The target is coenzyme PQQ synthesis protein D from Nitrospirota: MAADDFIVTLSNQEACMSHAVQVSKEDLMSLSLLVPKQRQDVHSTMLDWESVVLNLSTGRYYTLNPVGALIWNQCQGDRSLAEILESVCREFDVPADQAHRDLMELMRHLEEEGLLHIERR

The starting antibody Fv, with heavy (HC) and light (LC) chains each numbered sequentially: VH: QVQLVQSGAEVKKPGASVKVSCKASGYSLRLINSSWVRQAPGQGLEWMGWIVSIVDYISYNQKLQGRVTMTTDTSTSTAYMELRSLRSDDTAVYYCARGLEEYPDRFEYWGQGTLVTVSS VL: DIVMTQSPDSLAVSLGERATINCKSSQSLFNSNVNKNLLTWYQQKPGQPPKLLIYWASTRASGVPDRFSGSGSGTDFTLTISSLQAEDVAVYYCQSFHDGLFTFGQGTKLEIK

Predicted complex (target, then binder):
């Protein structure tokens, strides 16, 4: 398979951060220590609000939906997963606990596919 | 079934350019990977480069950098390879080739080849 | 920047006998993301485009007879034809994929002795 869809399906039914913190303080502290960075043997381009990502070491390529693209484009080694989670909640109307789970699942998949590396600070 | 059909043979003089086309047909070709491979008479295969149009990625064999341009036309499912400043040692059969969509690390499909002869 | 070296450059083998072709890469072809060696073998008969035989070092492509097998890992690879048939007369190429680049070996010509 030359391309897989990493589709982050987020519920749009509730506001992400209106009046309740749905992510524990322990989880937020852990996320603040994790800094994702795209690997250098990966090429990507923006197509509308989506991203297409090519792994040059495998030849596989992937399509990220708008939420995945927003996350991917911030994986530059200059911000933590906590900061990225905040941007997802700011840009999309999703519950914080849903956004956290989907972010971690996406990070796991992207690292497993060799597209990024997560460094602990 | 995927078929790759190339444009016909060409005879060129040194210093000219040639543009070879490769039209893909068959089932849906959502993702375009097109490599170009050439073979001089009696010689081995030489990879020239590839284009992955959906991600705007092009990589050329460094030996040919500056003389080769690869493009695609998605509306006609056609890939193009242009080689400029032709020399007699560019005489070869030029193939387009591509892999399976899931695993493009090998060439499952090959065009029939286009002979380009460069002579004075 | 990978160099692919095949040996021998040519060989002659009697019908029904085993033919062995070697391919060496200047760098490891193992890819941990797919857990495979990204090494491919092709057969090319005169006047024809190459035909895919083996991928991932040891996996036969669809329709390829069982007498063709591939082995090896890392930098050293082997194509074996266990019982040569007349239709196997061809030039055989190995090919690597590494960092978005494809590299062919120089080819090995196989003839009937």
């Amino acid at each position: 398979m030359a391309a897989d869809d990493f589709i982050v399906t987020l519920s749009n039914q509730e506001a992400c951060m209106s009046h309740a913190v749905q992510v524990s303080k322990e989880d937020l502290m852990s996320l603040s220590l994790l800094v994702p960075k795209q690997r250098q043997d990966v090429h990507s381009t923006m197509l509308d609000w989506e991203s297409v990502v090519l792994n040059l070491s495998t030849g596989r390529y992937y399509t990220l939906n708008p939420v995945g693209a927003l996350i991917w484009n911030q994986c530059q080694g200059d911000r933590s997963l906590a900061e990225i989670l905040e941007s997802v909640c700011r840009e999309f109307d999703v519950p914080a606990d849903q956004a956290h789970r989907d972010l971690m699942e996406l990070m796991r998949h992207l690292e497993e596919e060799g597209l990024l590396h997560i460094e602990r600070r | 079934q995927v078929q790759l059909v190339q444009s016909g043979a060409e005879v060129k003089k040194p210093g000219a350019s040639v543009k070879v086309s490769c039209k893909a047909s068959g089932y849906s070709l959502r993702l375009i990977n097109s490599s170009w491979v050439r073979q001089a008479p009696g010689q081995g295969l030489e990879w020239m480069g590839w284009i992955v149009s959906i991600v705007d990625y092009i990589s050329y064999n460094q030996k040919l950098q500056g003389r080769v341009t690869m493009t695609t036309d998605t509306s006609t499912s056609t890939a193009y390879m242009e080689l400029r400043s032709l020399r007699s040692d560019d005489t070869a059969v030029y193939y387009c080739a591509r892999g399976l969509e899931e695993y493009p690390d090998r060439f499952e499909y090959w065009g029939q080849g286009t002979l380009v002869t460069v002579s004075s | 920047d990978i160099v692919m070296t095949q040996s021998p450059d040519s060989l002659a083998v009697s019908l029904g006998e085993r033919a062995t072709i070697n391919c060496k890469s200047s760098q490891s072809l193992f890819n941990s993301n797919v857990n495979k060696n990204l090494l491919t073998w092709y057969q090319q008969k005169p006047g024809q485009p190459p035909k895919l035989l083996i991928y991932w070092a040891s996996t036969r492509a669809s329709g390829v007879p069982d007498r063709f097998s591939g082995s090896g890992s890392g930098t050293d690879f082997t194509l074996t034809i266990s019982s040569l048939q007349a239709e196997d007369v061809a030039v055989y190429y190995c090919q690597s994929f590494h960092d978005g680049l494809f590299t062919f070996g120089q080819g090995t010509k196989l003839e009937i002795k």

All structures and binding outcomes here are computed predictions, not laboratory measurements.

## Mutant 1

HC V55 forms a backbone hydrogen bond with target H43 and touches H43, S44, V52 and L54. LC F97 rests against target L56, T58 and G59. Does V to T at HC position 55, with F to S at LC position 97, improve binding?

No, predicted binding worsens, and the starting design remains the parent sequence. The mutant cannot be placed reliably on the target. Both changes make nonpolar contact residues polar, which may explain the loss.

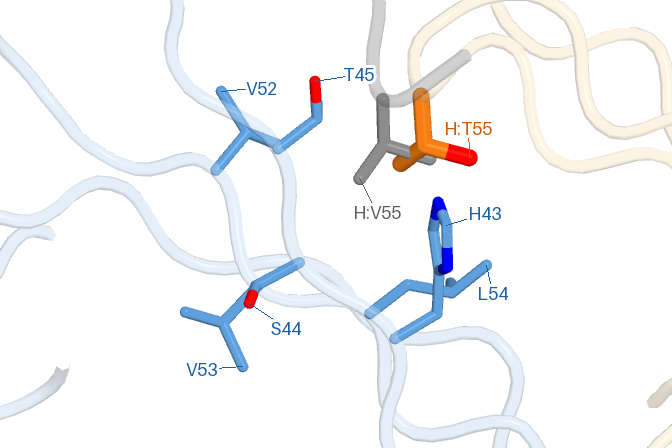
V to T at HC position 55 near target H43, V52 and L54, with the old side chain gray, the new one orange and target residues blue. Each close-up shows one of several predicted models, with close polar atoms joined by dashes; the text counts only contacts that most of the models share.

## Mutant 2

HC Y103 only grazes target M1 and R60. What does Y to L at HC position 103 do to binding?

Nothing notable; predicted binding holds steady, and the change is dropped. The leucine finds no lasting contact, while HC E102 picks up target A2. The ring seems to contribute little in this sequence.

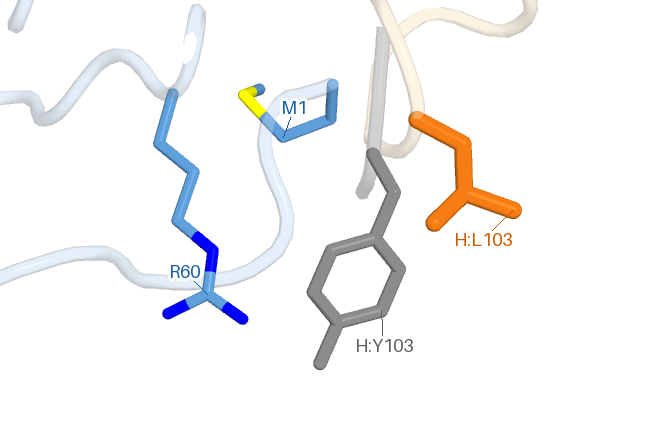
Y to L at HC position 103, with target M1 and R60.

## Mutant 3

HC D56 brushes target H43 and T45, and LC D99 sits near the similarly negative target D41. With D to L at HC position 56 and D to V at LC position 99, would the binder hold on more firmly?

Yes, a firmer hold is predicted, and this becomes the parent sequence. HC L56 packs against target T45, and LC V99 against target D41. HC W50 gains target L54, while LC F97 loses target L56. Relief of charge repulsion and added packing are both plausible causes.

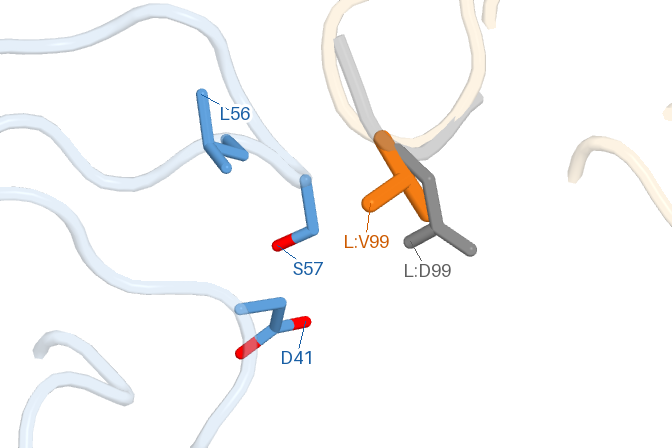
D to V at LC position 99, with target D41, L56 and S57.

## Mutant 4

LC N31 hydrogen-bonds to the backbone and side chain of target S57, and LC G100 bonds backbone to backbone with target L56. What would you expect from N to S at LC position 31 plus G to R at LC position 100?

Much weaker binding is predicted, so the parent sequence stays. No dependable bound structure emerges. Serine may be too short to reach target S57, or arginine may disturb a backbone shape that glycine allows.

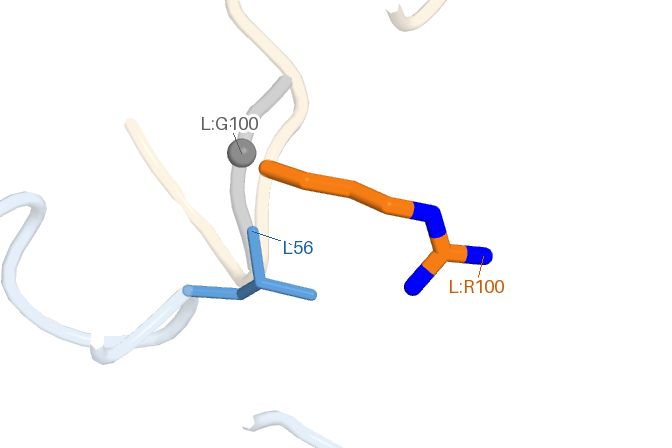
G to R at LC position 100, with target L56.

## Mutant 5

HC W50 and HC V52 both lean on target L54. Could W to R at HC position 50 and V to A at HC position 52 give a tighter hold?

No, the modelled hold is far looser, and both changes are discarded. The new contacts are uncertain, but adding a charge and shrinking a side chain probably strips nonpolar cover from the target leucine.

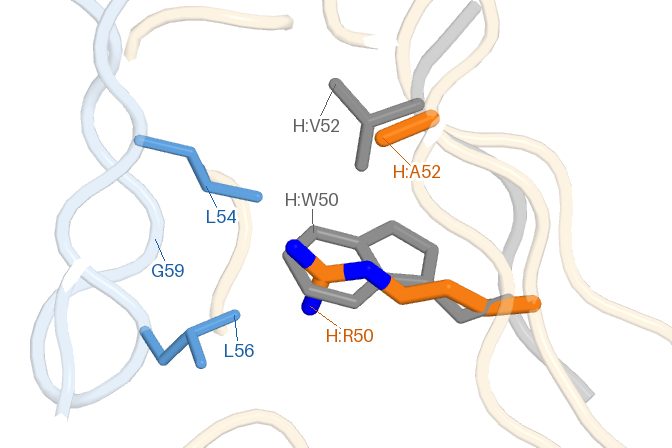
W to R at HC position 50 and V to A at HC position 52, with target L54, L56 and G59.

## Mutant 6

HC V55 now has backbone hydrogen bonds to target H43 and T45, and touches H43, V52 and L54. Does V to A at HC position 55 improve binding?

Yes, predicted binding improves, and the change joins the parent sequence. Alanine keeps only the bond to target H43 and the packing against L54, so the contacts do not explain the gain. A smaller side chain may let its neighbours settle better.

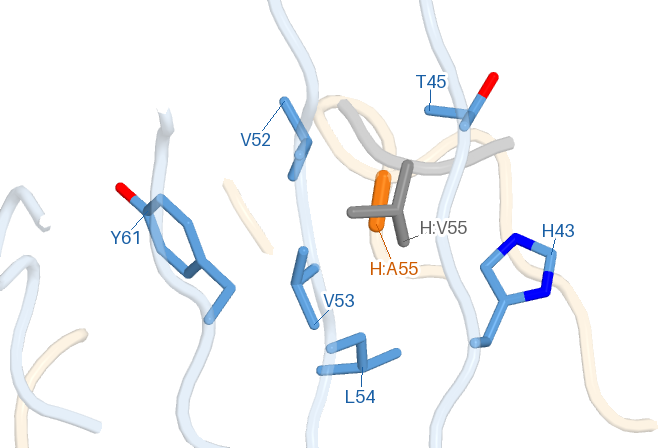
V to A at HC position 55, with target H43, T45, V52 and L54.

## Mutant 7

HC I54 touches target V52 and Y61, while HC Y57 lies against target H43, L54 and L56. What do I to V at HC position 54 and Y to F at HC position 57 do to binding?

Predicted binding stays about level, and neither is kept. Valine retains target Y61 but loses V52, phenylalanine keeps the ring's contacts, and HC L56 gains a backbone hydrogen bond to target H43. These conservative changes apparently preserve enough of the fit.

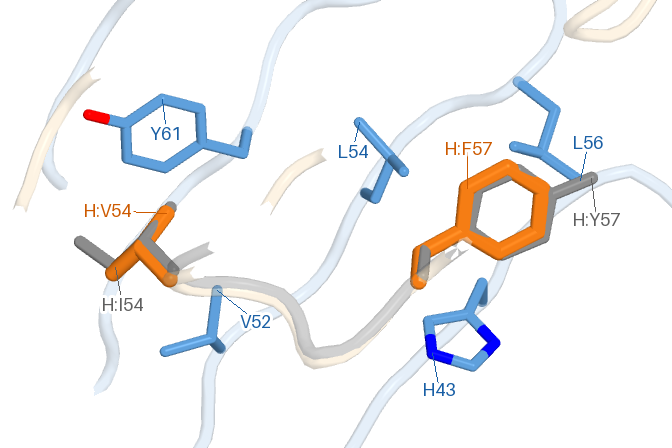
I to V at HC position 54 and Y to F at HC position 57, with target H43, V52, L54, L56 and Y61.

## Mutant 8

In the current parent sequence, LC F97 covers target L56, T58 and G59. With F to S at LC position 97 alone, would the binder hold on more firmly?

No, far less firmly in the prediction, so phenylalanine stays. Serine merely skims target S57, and the binder shifts. LC N31 trades its bond to the target S57 backbone for one to D41, and LC N33 engages target R39. The large ring probably seats the binder on this target loop.

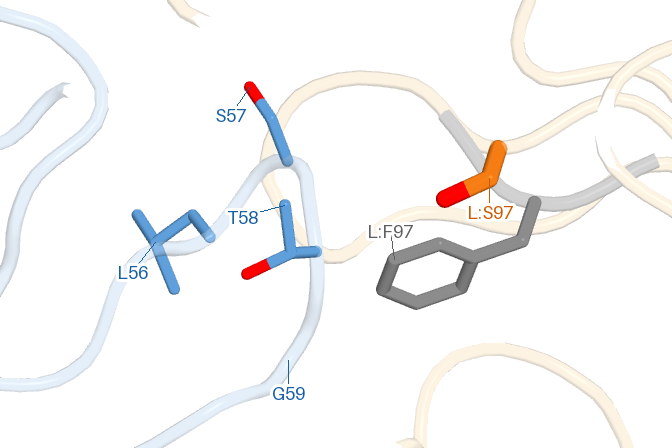
F to S at LC position 97, with target L56, S57, T58 and G59.

## Mutant 9

HC I54 meets target V52 and Y61, and HC Y57 meets target H43, L54 and L56. What would you expect from I to L at HC position 54 plus Y to V at HC position 57?

Computed binding falls sharply, and the parent sequence stands. The mutant has no trustworthy placement. Valine may be too small to replace the ring, though leucine's different branching could also hurt.

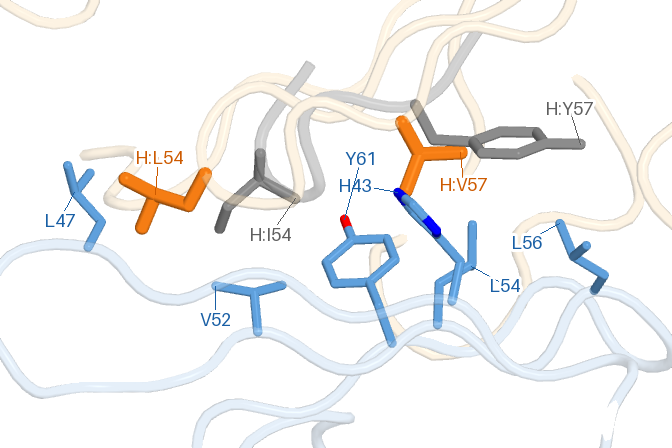
I to L at HC position 54 and Y to V at HC position 57, with target H43, V52, L54, L56 and Y61.

## Mutant 10

HC R30 hydrogen-bonds to target Y61, and HC Y57 spans target H43, L54 and L56. Could R to V at HC position 30 and Y to S at HC position 57 tighten the hold?

No, a far looser hold is predicted, and neither is kept. How this mutant would sit is unclear. Valine's side chain cannot hydrogen-bond and serine offers little packing surface, so either change could be responsible.

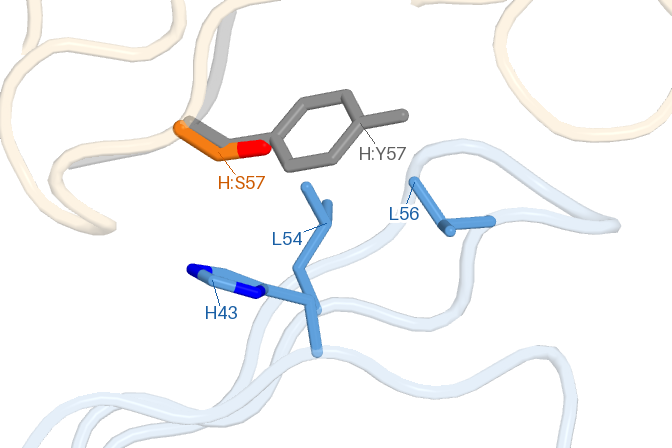
Y to S at HC position 57, with target H43, L54 and L56.

## Mutant 11

HC Y57 contacts target H43, L54 and L56, and LC F97 contacts target L56, T58 and G59. Does Y to I at HC position 57, with F to L at LC position 97, improve binding?

No, predicted binding is far worse, and both rings stay. No reliable complex is found. Both replacements are hydrophobic, which suggests that ring size or shape matters in at least one of these positions.

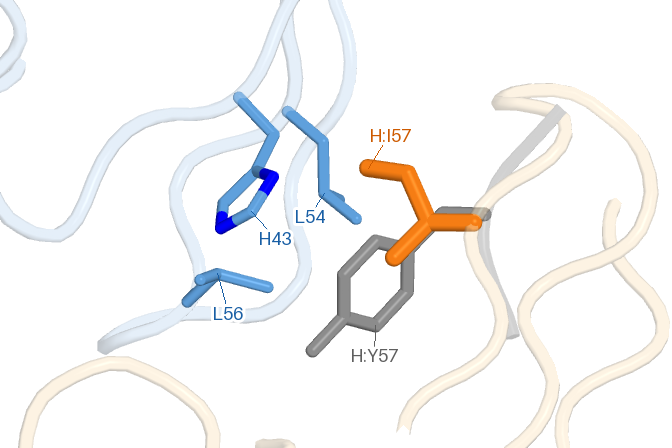
Y to I at HC position 57, with target H43, L54 and L56.

## Mutant 12

HC Y57 still rests on target H43, L54 and L56. What does Y to F at HC position 57 do by itself?

Nothing notable happens to predicted binding, and tyrosine stays. Phenylalanine touches the same residues, so the hydroxyl appears dispensable.

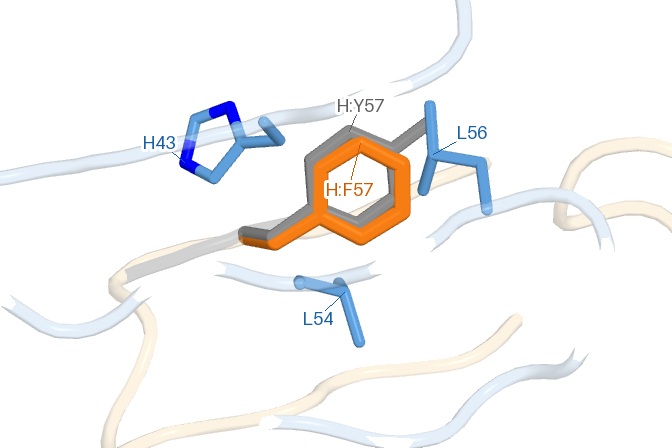
Y to F at HC position 57, with target H43, L54 and L56.

## Mutant 13

HC E101 lightly touches target A2, A3 and Y61, and HC P104 sits against target G59. With E to P at HC position 101 and P to L at HC position 104, would the binder hold on more firmly?

Yes, the modelled hold is firmer, and both enter the parent sequence. HC L104 keeps the packing and adds a backbone-to-backbone hydrogen bond with target G59. HC P101 grazes target Y61, HC Y103 settles against target R60, and HC W50 loses contact with target G59. Unlike proline, leucine has a backbone NH to donate, which may explain the gain, though the new proline could also help by stiffening the loop.

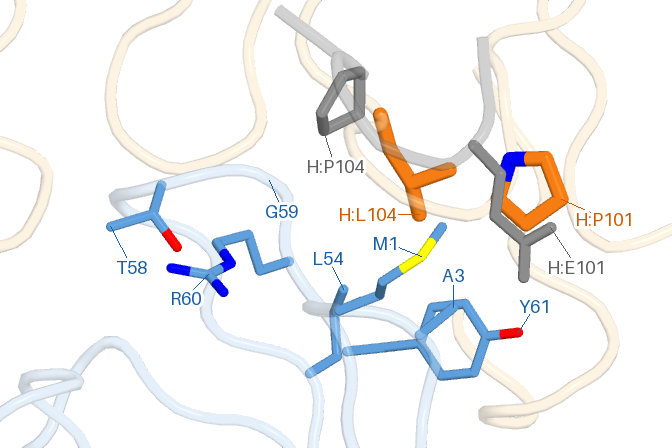
E to P at HC position 101 and P to L at HC position 104, with target G59, R60 and Y61.

## Mutant 14

HC L31 now has no stable target contact, and HC D105 brushes target T58 and G59. What would you expect from L to R at HC position 31 plus D to N at HC position 105?

Little difference is predicted, so the parent sequence stays. The arginine finds no steady partner, while the asparagine hydrogen-bonds to the target T58 backbone. HC Y103 gains packing with target T58 and a hydrogen bond to R60, and LC F97 reaches target S57. HC I32 loses target Y61, possibly offsetting these gains.

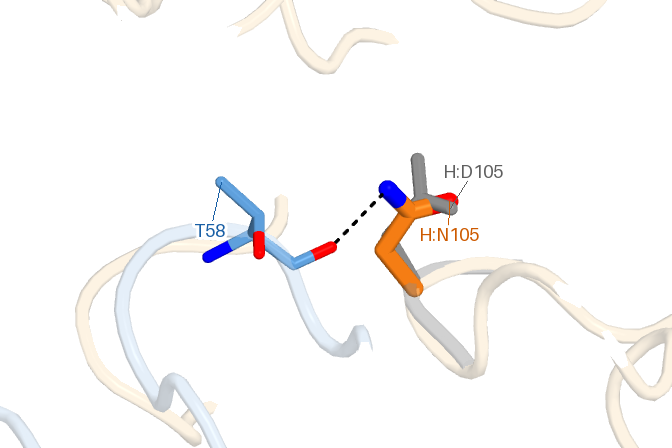
D to N at HC position 105, with target T58.

## Mutant 15

HC D105 lies at the edge of target T58 and G59. Could D to N at HC position 105 alone give a tighter hold?

No, the predicted hold stays similar, and the change is dropped. The bond to target T58 and the added HC Y103 contacts reappear, this time without the HC I32 loss. The contacts do not explain why nothing improves.

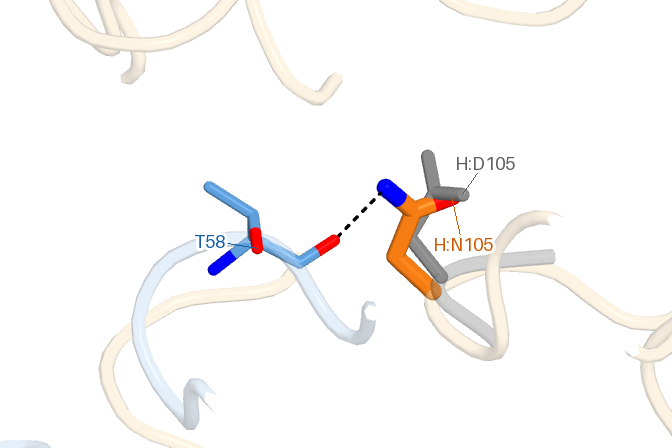
D to N at HC position 105, beside target T58.

## Mutant 16

HC L56 touches target T45, while LC N33 hydrogen-bonds to the target E112 backbone and rests on E113. Does L to T at HC position 56, with N to R at LC position 33, improve binding?

No, predicted binding worsens, and neither is kept. Threonine retains target T45 and adds a backbone hydrogen bond to H43. Arginine moves against target R39 and G114, and LC N31 loses a hydrogen bond to target S57. That loss and repulsion between the arginines are likely causes, although the threonine is not tested alone.

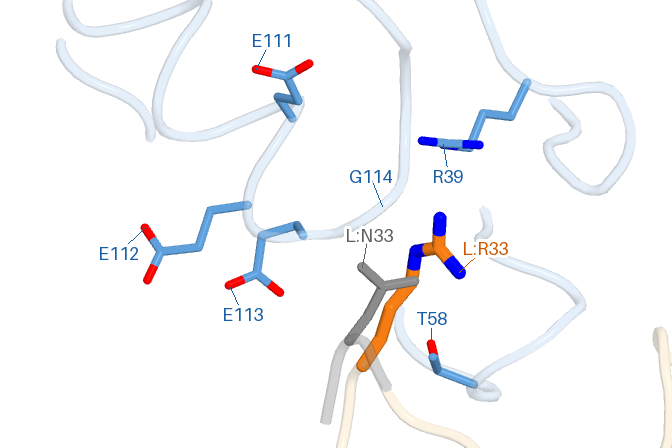
N to R at LC position 33, with target R39, E112, E113 and G114.

## What the predictions favor

The best design combines mutants 3, 6 and 13: VH: QVQLVQSGAEVKKPGASVKVSCKASGYSLRLINSSWVRQAPGQGLEWMGWIVSIALYISYNQKLQGRVTMTTDTSTSTAYMELRSLRSDDTAVYYCARGLPEYLDRFEYWGQGTLVTVSS VL: DIVMTQSPDSLAVSLGERATINCKSSQSLFNSNVNKNLLTWYQQKPGQPPKLLIYWASTRASGVPDRFSGSGSGTDFTLTISSLQAEDVAVYYCQSFHVGLFTFGQGTKLEIK

It is predicted to bind far better than the start, with a confidently modelled interface.

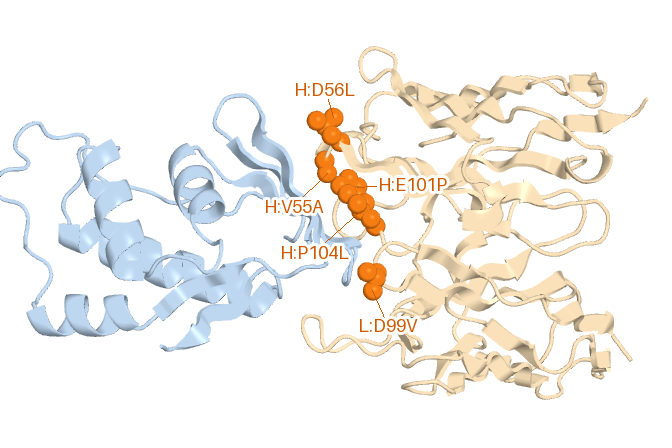
The final complex, with the target pale blue, the binder pale orange and side chains that differ from the start as orange spheres.

Against the target strands carrying H43, T45, V52, L54 and Y61, the predictions favor nonpolar side chains: HC W50, V52, I54 and L56, a small alanine at HC 55, and tyrosine or phenylalanine at HC 57. Along the target loop from L56 to G59, they favor the ring of LC F97 and hydrogen bonds from LC N31 and the backbones of LC G100 and HC L104. Many of these preferences rest on paired changes, while those for HC A55 over valine and LC F97 over serine are isolated.

The predictions argue against losing the rings at HC 57 and LC 97, bringing charge into the packing around target L54, and placing like charges beside target D41 or R39.